# Design review: a nanobody against a Pseudomonas TrbM/KikA/MpfK family conjugal transfer protein

Target sequence: MNLKRTIAAFAVVWAVGTSPASYAGDPCKTVICMWGLFSGTGVSGGCKGAVADYFSIVRYRKKKINWNATSDARSQFLNSCPSADRGFTRAINGRFGKSSG

Starting nanobody, numbered sequentially along the chain: QVQLVESGGGLVQAGGSLRLSCAASGRDFRILSAGWFRQAPGKEREFVAVVSWSGGRTDYAHSVKGRFTISRDNAKNTVYLQMNSLKPEDTAVYYCAVLVLLPSGGYGLYWGQGTQVTVSS

Structure prediction before any mutation:
């Protein structure tokens, strides 16, 4: 009954053909942009939002940042890109998963 | 489309050396960075080394620092991995990966097919 299940007639994250441009995260763009950051090529203006999406994922326990849970959530976000290789996402998240940015 | 071809793998005795190459080909792209990953049997793929294309900055996994050297030849769109003092633990399929700028202004991230490196005791 969720949007992932209802995409039979056309490719959509949410029931309609394409994801809205305004949603918080495109995990596939974030993988590419974070790899750019990882590899030292710098972050272009086209990547600023995607990088911010990654670092905005934060989990708390008892009013404190839980860095293990934060890293896990960031890993899950990157790995939600169907085309992302786990070698890339693990390398990115190993360096940045417990970082404030 | 960008295609990557790795070469230079093979069988070598512990303490030996190999040099891997990865040539990028295709139309209308510029390499921004390139790297090497490896996957041993029964293990997940792991980062080995990366180089930025214009600045030549490098970084390495801790397990290979001091033994492996990444380099590139910008004119040939080729990245290299010089592997010295090889250990049996370095046995893996080695994959190159490149980040490119496309004519559209977008980015592409591409893998090679891999080359086998086997280090015998």
């Amino acid at each position: 009954m969720n949007l992932k299940r209802t995409i039979a007639a056309f490719a959509v994250v949410w029931a309609v053909g394409t994801s809205p441009a305004s949603y918080a995260g495109d995990p596939c763009k974030t993988v590419i942009c974070m790899w750019g950051l990882f590899s030292g090529t710098g972050v272009s203006g086209g990547c600023k939002g995607a990088v911010a999406d990654y670092f905005s994922i934060v989990r708390y326990r008892k009013k404190k940042i839980n860095w293990n849970a934060t890293s896990d959530a960031r890993s899950q976000f990157l790995n939600s890109c169907p085309s992302a290789d786990r070698g890339f996402t693990r390398a990115i998240n190993g360096r940045f998963g417990k970082s404030s940015g | 489309q960008v295609q990557l071809v790795e070469s230079g793998g093979g069988l070598v005795q512990a303490g030996g050396s190999l040099r891997l190459s990865c040539a990028a080909s295709g139309r209308d792209f510029r390499i921004l960075s390139a790297g090497w990953f490896r996957q041993a049997p029964g293990k997940e793929r792991e980062f080995v080394a990366v180089v930025s294309w214009s600045g030549g900055r490098t970084d390495y996994a801790h397990s290979v620092k001091g033994r492996f050297t990444i380099s590139r030849d910008n004119a040939k769109n080729t990245v290299y991995l010089q592997m010295n003092s090889l250990k049996p633990e370095d046995t893996a399929v080695y994959y190159c990966a490149v980040l490119v700028l496309l004519p559209s202004g977008g980015y592409g991230l591409y893998w090679g097919q891999g080359t086998q490196v086997t280090v015998s005791s």

All structures and mutation effects described here come from computational prediction rather than measurement.

## Candidate 1

Variant p.Gly55Thr/p.Tyr107Phe/p.Leu109Ser shows a large loss of predicted affinity against the starting design, with no reliable pose. In CDR3, Tyr107 originally hydrogen-bonds to target Ser44, and Leu109 lies against target Trp35 and Phe88. Removing both a hydroxyl and a hydrophobic contact may explain the loss; Gly55 has no steady contact to lose.

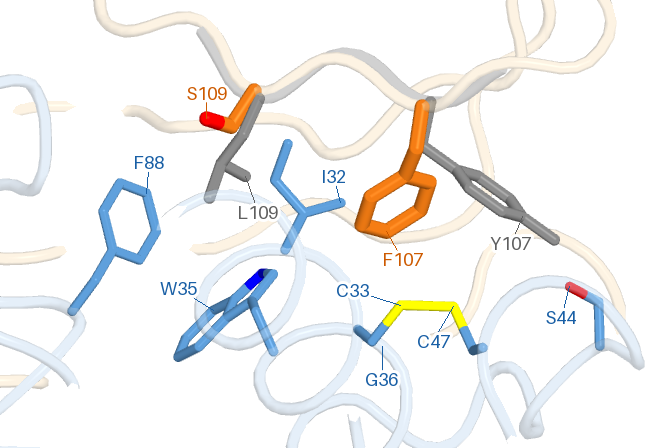
p.Tyr107Phe/p.Leu109Ser overlaid on the earlier pose near target Trp35, Ser44 and Phe88, with old side chains gray, new ones orange and target residues blue. Only one of the repeated predictions is pictured each time, with dashes for its possible hydrogen bonds; the description keeps to bonds found in a majority of the models.

## Candidate 2

The p.Gly55Ser/p.Ser104Gly/p.Leu109Pro variant is predicted to bind far less tightly than the starting design, and its placement is uncertain. Of the replaced residues, only Leu109 steadily touches the target. Proline shortens its reach and constrains the backbone, though the glycine changes could also disturb the loops.

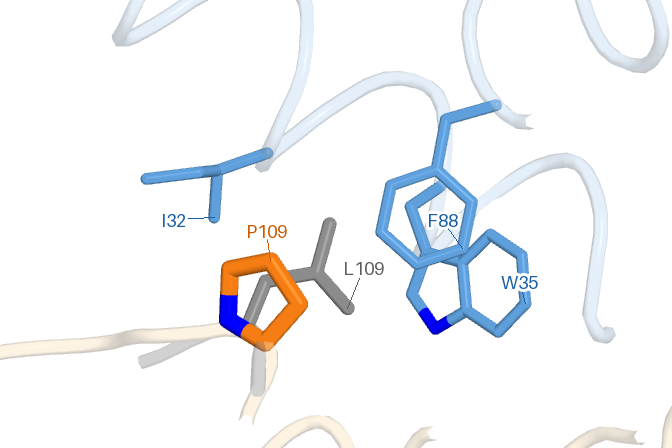
p.Leu109Pro beside target Ile32, Trp35 and Phe88.

## Candidate 3

p.Leu32Phe/p.Val51Glu/p.Leu109Ile is strongly unfavorable for predicted binding. The pose shifts: Phe32 in CDR1 only grazes target Thr41, and Ile109 trades target Phe88 for Ile32. Glu51 makes no steady contact and may put a charge into the nanobody's core, but no mutation is isolated.

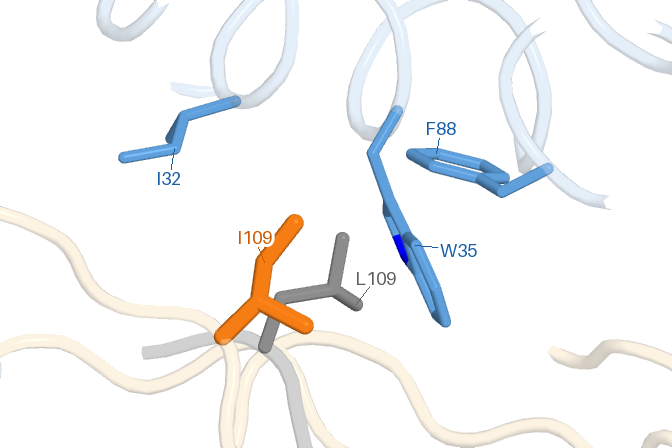
p.Leu109Ile beside target Ile32, Trp35 and Phe88.

## Candidate 4

With p.Arg57Tyr, predicted binding comes out stronger than for the starting design, making this the current lead. In CDR2, arginine only brushes target Gly40, whereas tyrosine rests on target Ser39 and Gly40 and hydrogen-bonds to Arg95. The ring plausibly covers this surface better, while removing a positive charge near the target's arginine.

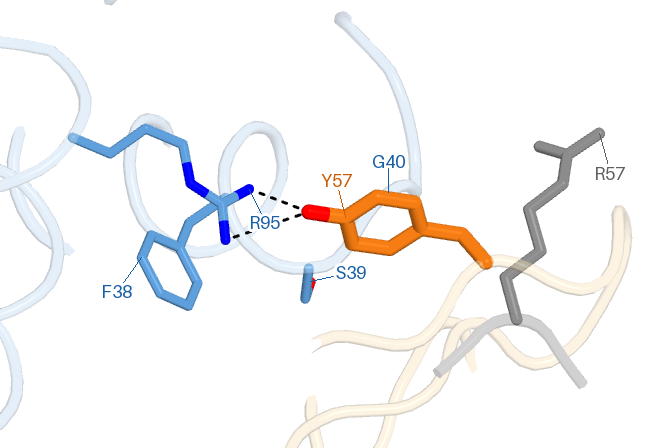
p.Arg57Tyr beside target Ser39, Gly40 and Arg95.

## Candidate 5

Variant p.Ser52Gly gives a large drop in predicted affinity from the current lead. Ser52 in CDR2 sits against target Gly40, while glycine only skims target Ser39. Lost packing or a looser loop may be responsible, and a new salt bridge from binder Glu44 to target Arg86 does not compensate.

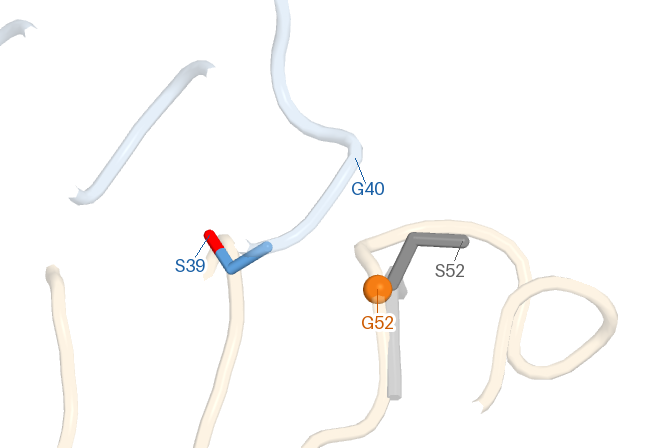
p.Ser52Gly beside target Ser39 and Gly40.

## Candidate 6

The p.Leu32Tyr/p.Tyr57Pro/p.Ala97Pro variant is expected to bind much less tightly than the current lead. Tyr32 and Pro97 retain contact with target Thr41 and Phe88 respectively, but Pro57 gives up all of tyrosine's interactions. Backbone strain from the prolines may contribute too.

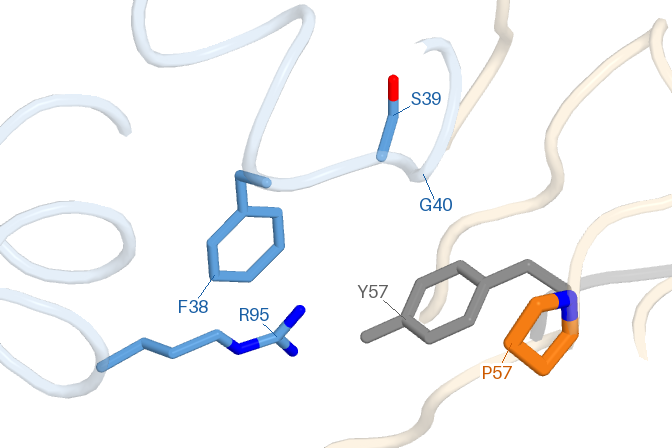
p.Tyr57Pro beside target Ser39, Gly40 and Arg95.

## Candidate 7

p.Ser33Leu/p.Tyr107Leu is highly unfavorable for modelled binding and yields no dependable pose. In the current lead, Ser33 in CDR1 hydrogen-bonds to target Ser39, and Tyr107 to target Ser44 and its backbone. Leucine side chains can make none of these bonds, a likely cause of the loss.

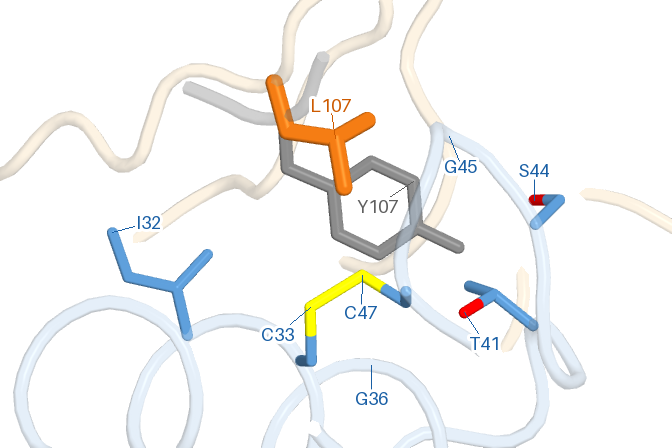
p.Tyr107Leu overlaid on the earlier pose near target Ile32, Ser44 and Cys47.

## Candidate 8

With p.Tyr107Arg/p.Leu109Ile, computed binding is stronger, and this candidate becomes the current lead. Arg107 keeps tyrosine's packing on target Ile32 and Cys47 and its bond to the Ser44 backbone, and adds a hydrogen bond to Thr41. Its long, polar-tipped side chain seems suited to this loop. Ile109 touches target Ile32 as well as Phe88. Isoleucine also appears in candidate 3, so its own contribution is unclear.

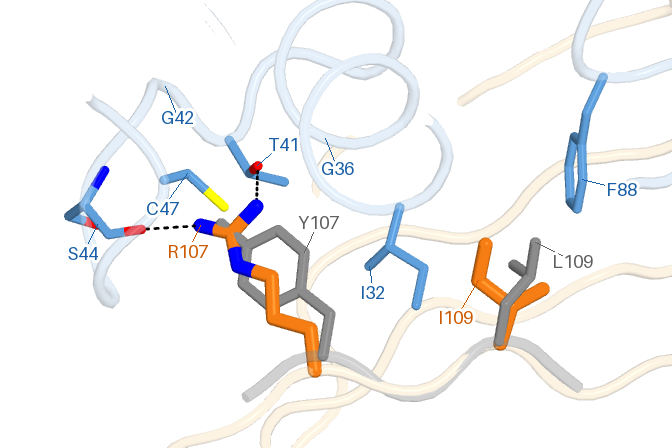
p.Tyr107Arg/p.Leu109Ile near target Ile32, Thr41, Ser44 and Phe88, with the old binder overlaid on the new pose.

## Candidate 9

Variant p.Val50Ile brings a large loss of predicted affinity. Both side chains at this CDR2 position touch target Trp35, Phe38 and Ser39. Nearby contacts rearrange, however: binder Phe47 loses target Trp35, and binder Ser52 loses target Gly40. The site may be too snug for an extra carbon.

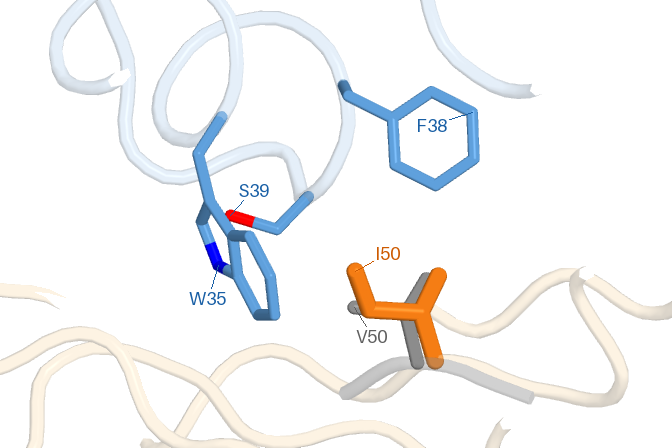
p.Val50Ile beside target Trp35, Phe38 and Ser39.

## Candidate 10

The p.Tyr57Arg/p.Arg107Phe variant is predicted to bind far less tightly than the current lead. Arg57 again hardly reaches target Gly40, undoing the mutation from candidate 4. Phe107 contacts target Ile32, Ser44 and Cys47 but loses the hydrogen bonds to Thr41 and Ser44. Both changes probably cost something.

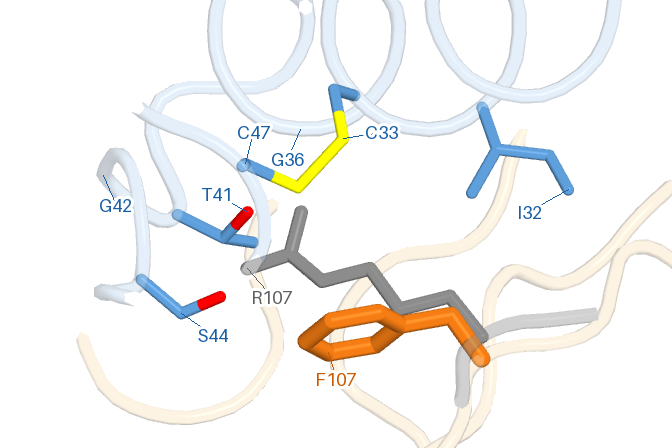
p.Arg107Phe beside target Ile32, Thr41, Ser44 and Cys47.

## Candidate 11

p.Leu32Met/p.Asp59Gly/p.Leu99Phe is very unfavorable for predicted binding. Met32 still touches target Thr41, but Gly59 in CDR2 removes the salt bridge to target Arg95. Phe99 in CDR3 extends from target Trp35 to Gly36, while binder Arg107 loses its target Ile32 and Thr41 contacts. The missing charge pair and crowding by the ring are both plausible causes.

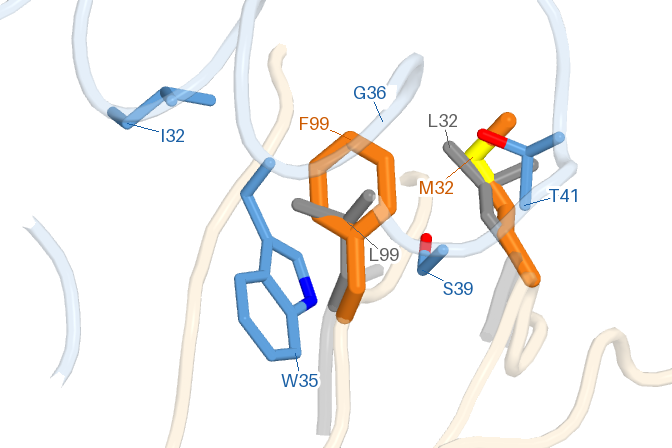
p.Leu32Met/p.Leu99Phe beside target Trp35, Gly36 and Thr41.

## Candidate 12

With p.Leu32Glu/p.Ser33Asp, predicted binding is much weaker than for the current lead, and no trustworthy pose emerges. The original residues meet target Thr41 and Ser39. Burying adjacent carboxylates against these uncharged partners is probably costly.

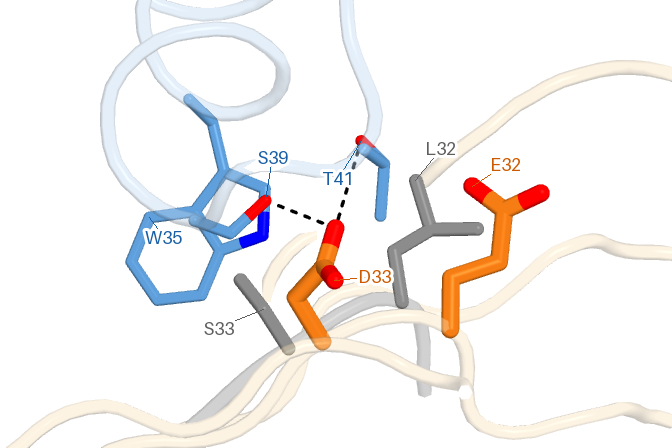
p.Leu32Glu/p.Ser33Asp beside target Trp35, Ser39 and Thr41.

## Candidate 13

Variant p.Ala34Met/p.Ala97Leu/p.Leu102Glu gains predicted affinity and becomes the current lead. At the base of CDR3, Leu97 reaches target Trp35 as well as the Phe88 that alanine touches, plausibly filling space between the rings. Binder Leu99 also gains target Thr41, although framework contacts to target Arg90 thin out. Met34 and Glu102 make no steady target contact, but indirect contributions remain possible.

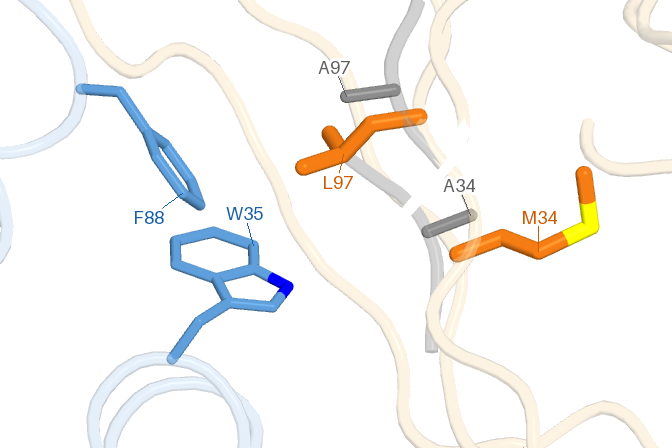
p.Ala34Met/p.Ala97Leu with target Trp35 and Phe88.

## Candidate 14

The p.Asp59Ser/p.Leu97Ser/p.Leu99Phe variant is expected to bind less tightly than the current lead. Ser59 reduces the salt bridge with target Arg95 to a hydrogen bond, and Ser97 loses target Trp35 and scarcely meets Phe88. Phe99 adds target Ile32 and Gly36, but binder Arg107 again loses its bonding to target Thr41, suggesting that the ring interferes.

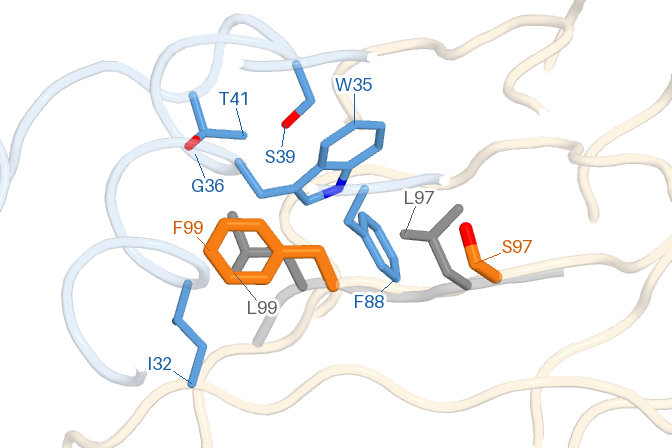
p.Leu97Ser/p.Leu99Phe beside target Ile32, Trp35, Thr41 and Phe88.

## Candidate 15

p.Tyr57Ser/p.Asp59Gln has little net effect on predicted binding, and the current lead stays. Ser57 only grazes target Ser39 and Gly40, while Gln59 replaces the salt bridge with a hydrogen bond to target Arg95 and adds packing on Phe38. The changes may offset each other; neither the ring nor the charge appears indispensable.

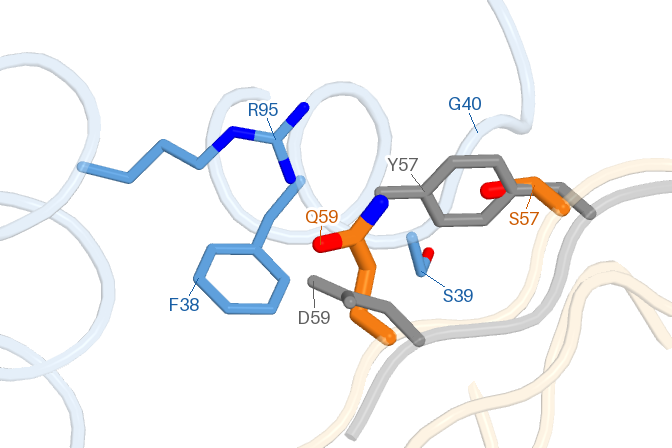
p.Tyr57Ser/p.Asp59Gln beside target Phe38, Ser39, Gly40 and Arg95.

## Candidate 16

With p.Tyr57Phe/p.Gly105Ser, computed binding about equals that of the current lead, which is retained. Phe57 keeps the packing on target Ser39 and Gly40 without bonding to Arg95, suggesting that tyrosine's hydroxyl adds little. Ser105 in CDR3 loses only a marginal contact with target Gly45.

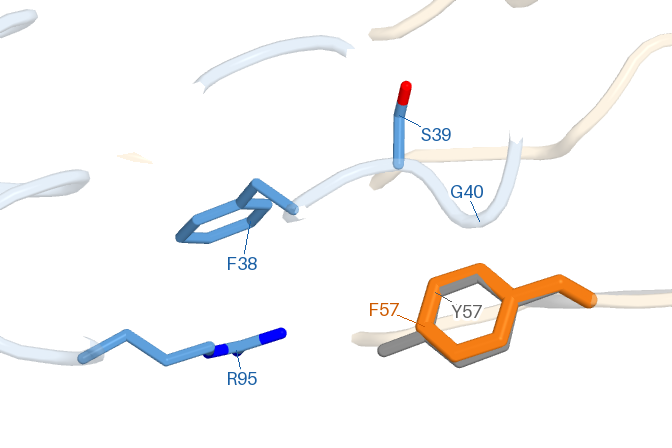
p.Tyr57Phe beside target Ser39, Gly40 and Arg95.

## Candidate 17

Variant p.Ser33His/p.Gly106Ala/p.Gly108Glu shows a large loss of predicted affinity. His33 hydrogen-bonds to both target Ser39 and Thr41, where serine bonds only to Ser39, but binder Leu32 and Leu99 lose their hold on Thr41. Histidine may displace its neighbors. Ala106 and Glu108 make little or no target contact, though replacing glycines could strain CDR3.

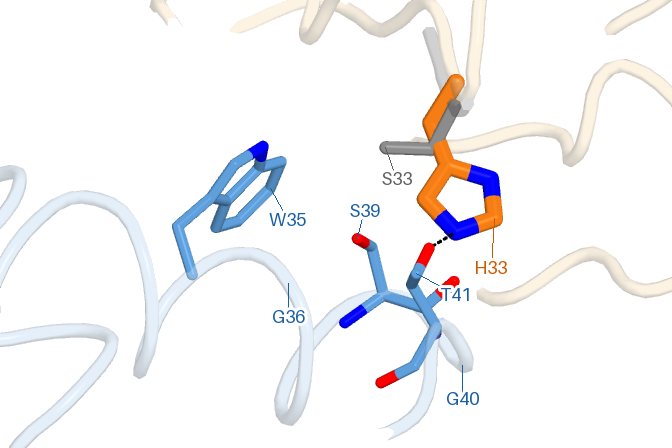
p.Ser33His beside target Ser39, Gly40 and Thr41.

## Final design

Candidate 13 is the best overall, carrying p.Ala34Met/p.Arg57Tyr/p.Ala97Leu/p.Leu102Glu/p.Tyr107Arg/p.Leu109Ile. It has a confidently modelled interface and is predicted to bind far better than the starting design.

Final sequence: QVQLVESGGGLVQAGGSLRLSCAASGRDFRILSMGWFRQAPGKEREFVAVVSWSGGYTDYAHSVKGRFTISRDNAKNTVYLQMNSLKPEDTAVYYCLVLVLEPSGGRGIYWGQGTQVTVSS

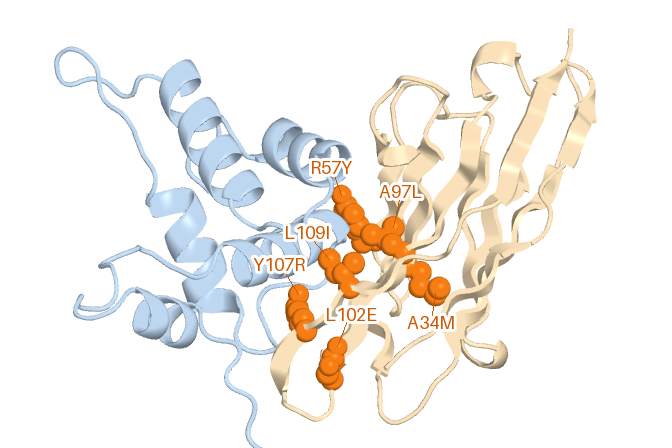
The final complex, with the target pale blue, the binder pale orange and side chains that differ from the start as orange spheres.

## What this target wants from a binder

The predictions favor close hydrophobic cover of target Trp35, Phe38 and Phe88. Framework Phe37, Phe47 and Trp111 supply it together with Val50, Leu97, Leu99 and Ile109.

Along the target loop from Thr41 to Ser44, they favor a long hydrogen-bonding side chain at binder position 107, with arginine in the best design. Around target Ser39 to Thr41, they favor keeping binder Leu32, Ser33 and Ser52, and tyrosine or phenylalanine over arginine at 57.

Target Arg95 appears to want a polar partner at binder position 59: aspartate, or glutamine as tested alongside Ser57. Framework Glu44 and Arg45 form salt bridges with target Arg90 and Asp85, though neither is mutated here.

The clearest mutations to avoid are p.Val50Ile and p.Ser52Gly, each sharply unfavorable in the predictions on its own. Evidence from combined mutations also argues against bulkier or acidic residues at binder positions 32 and 33, phenylalanine at 99, nonpolar residues at 107, serine at 97 or 109, and proline at 57, 97 or 109.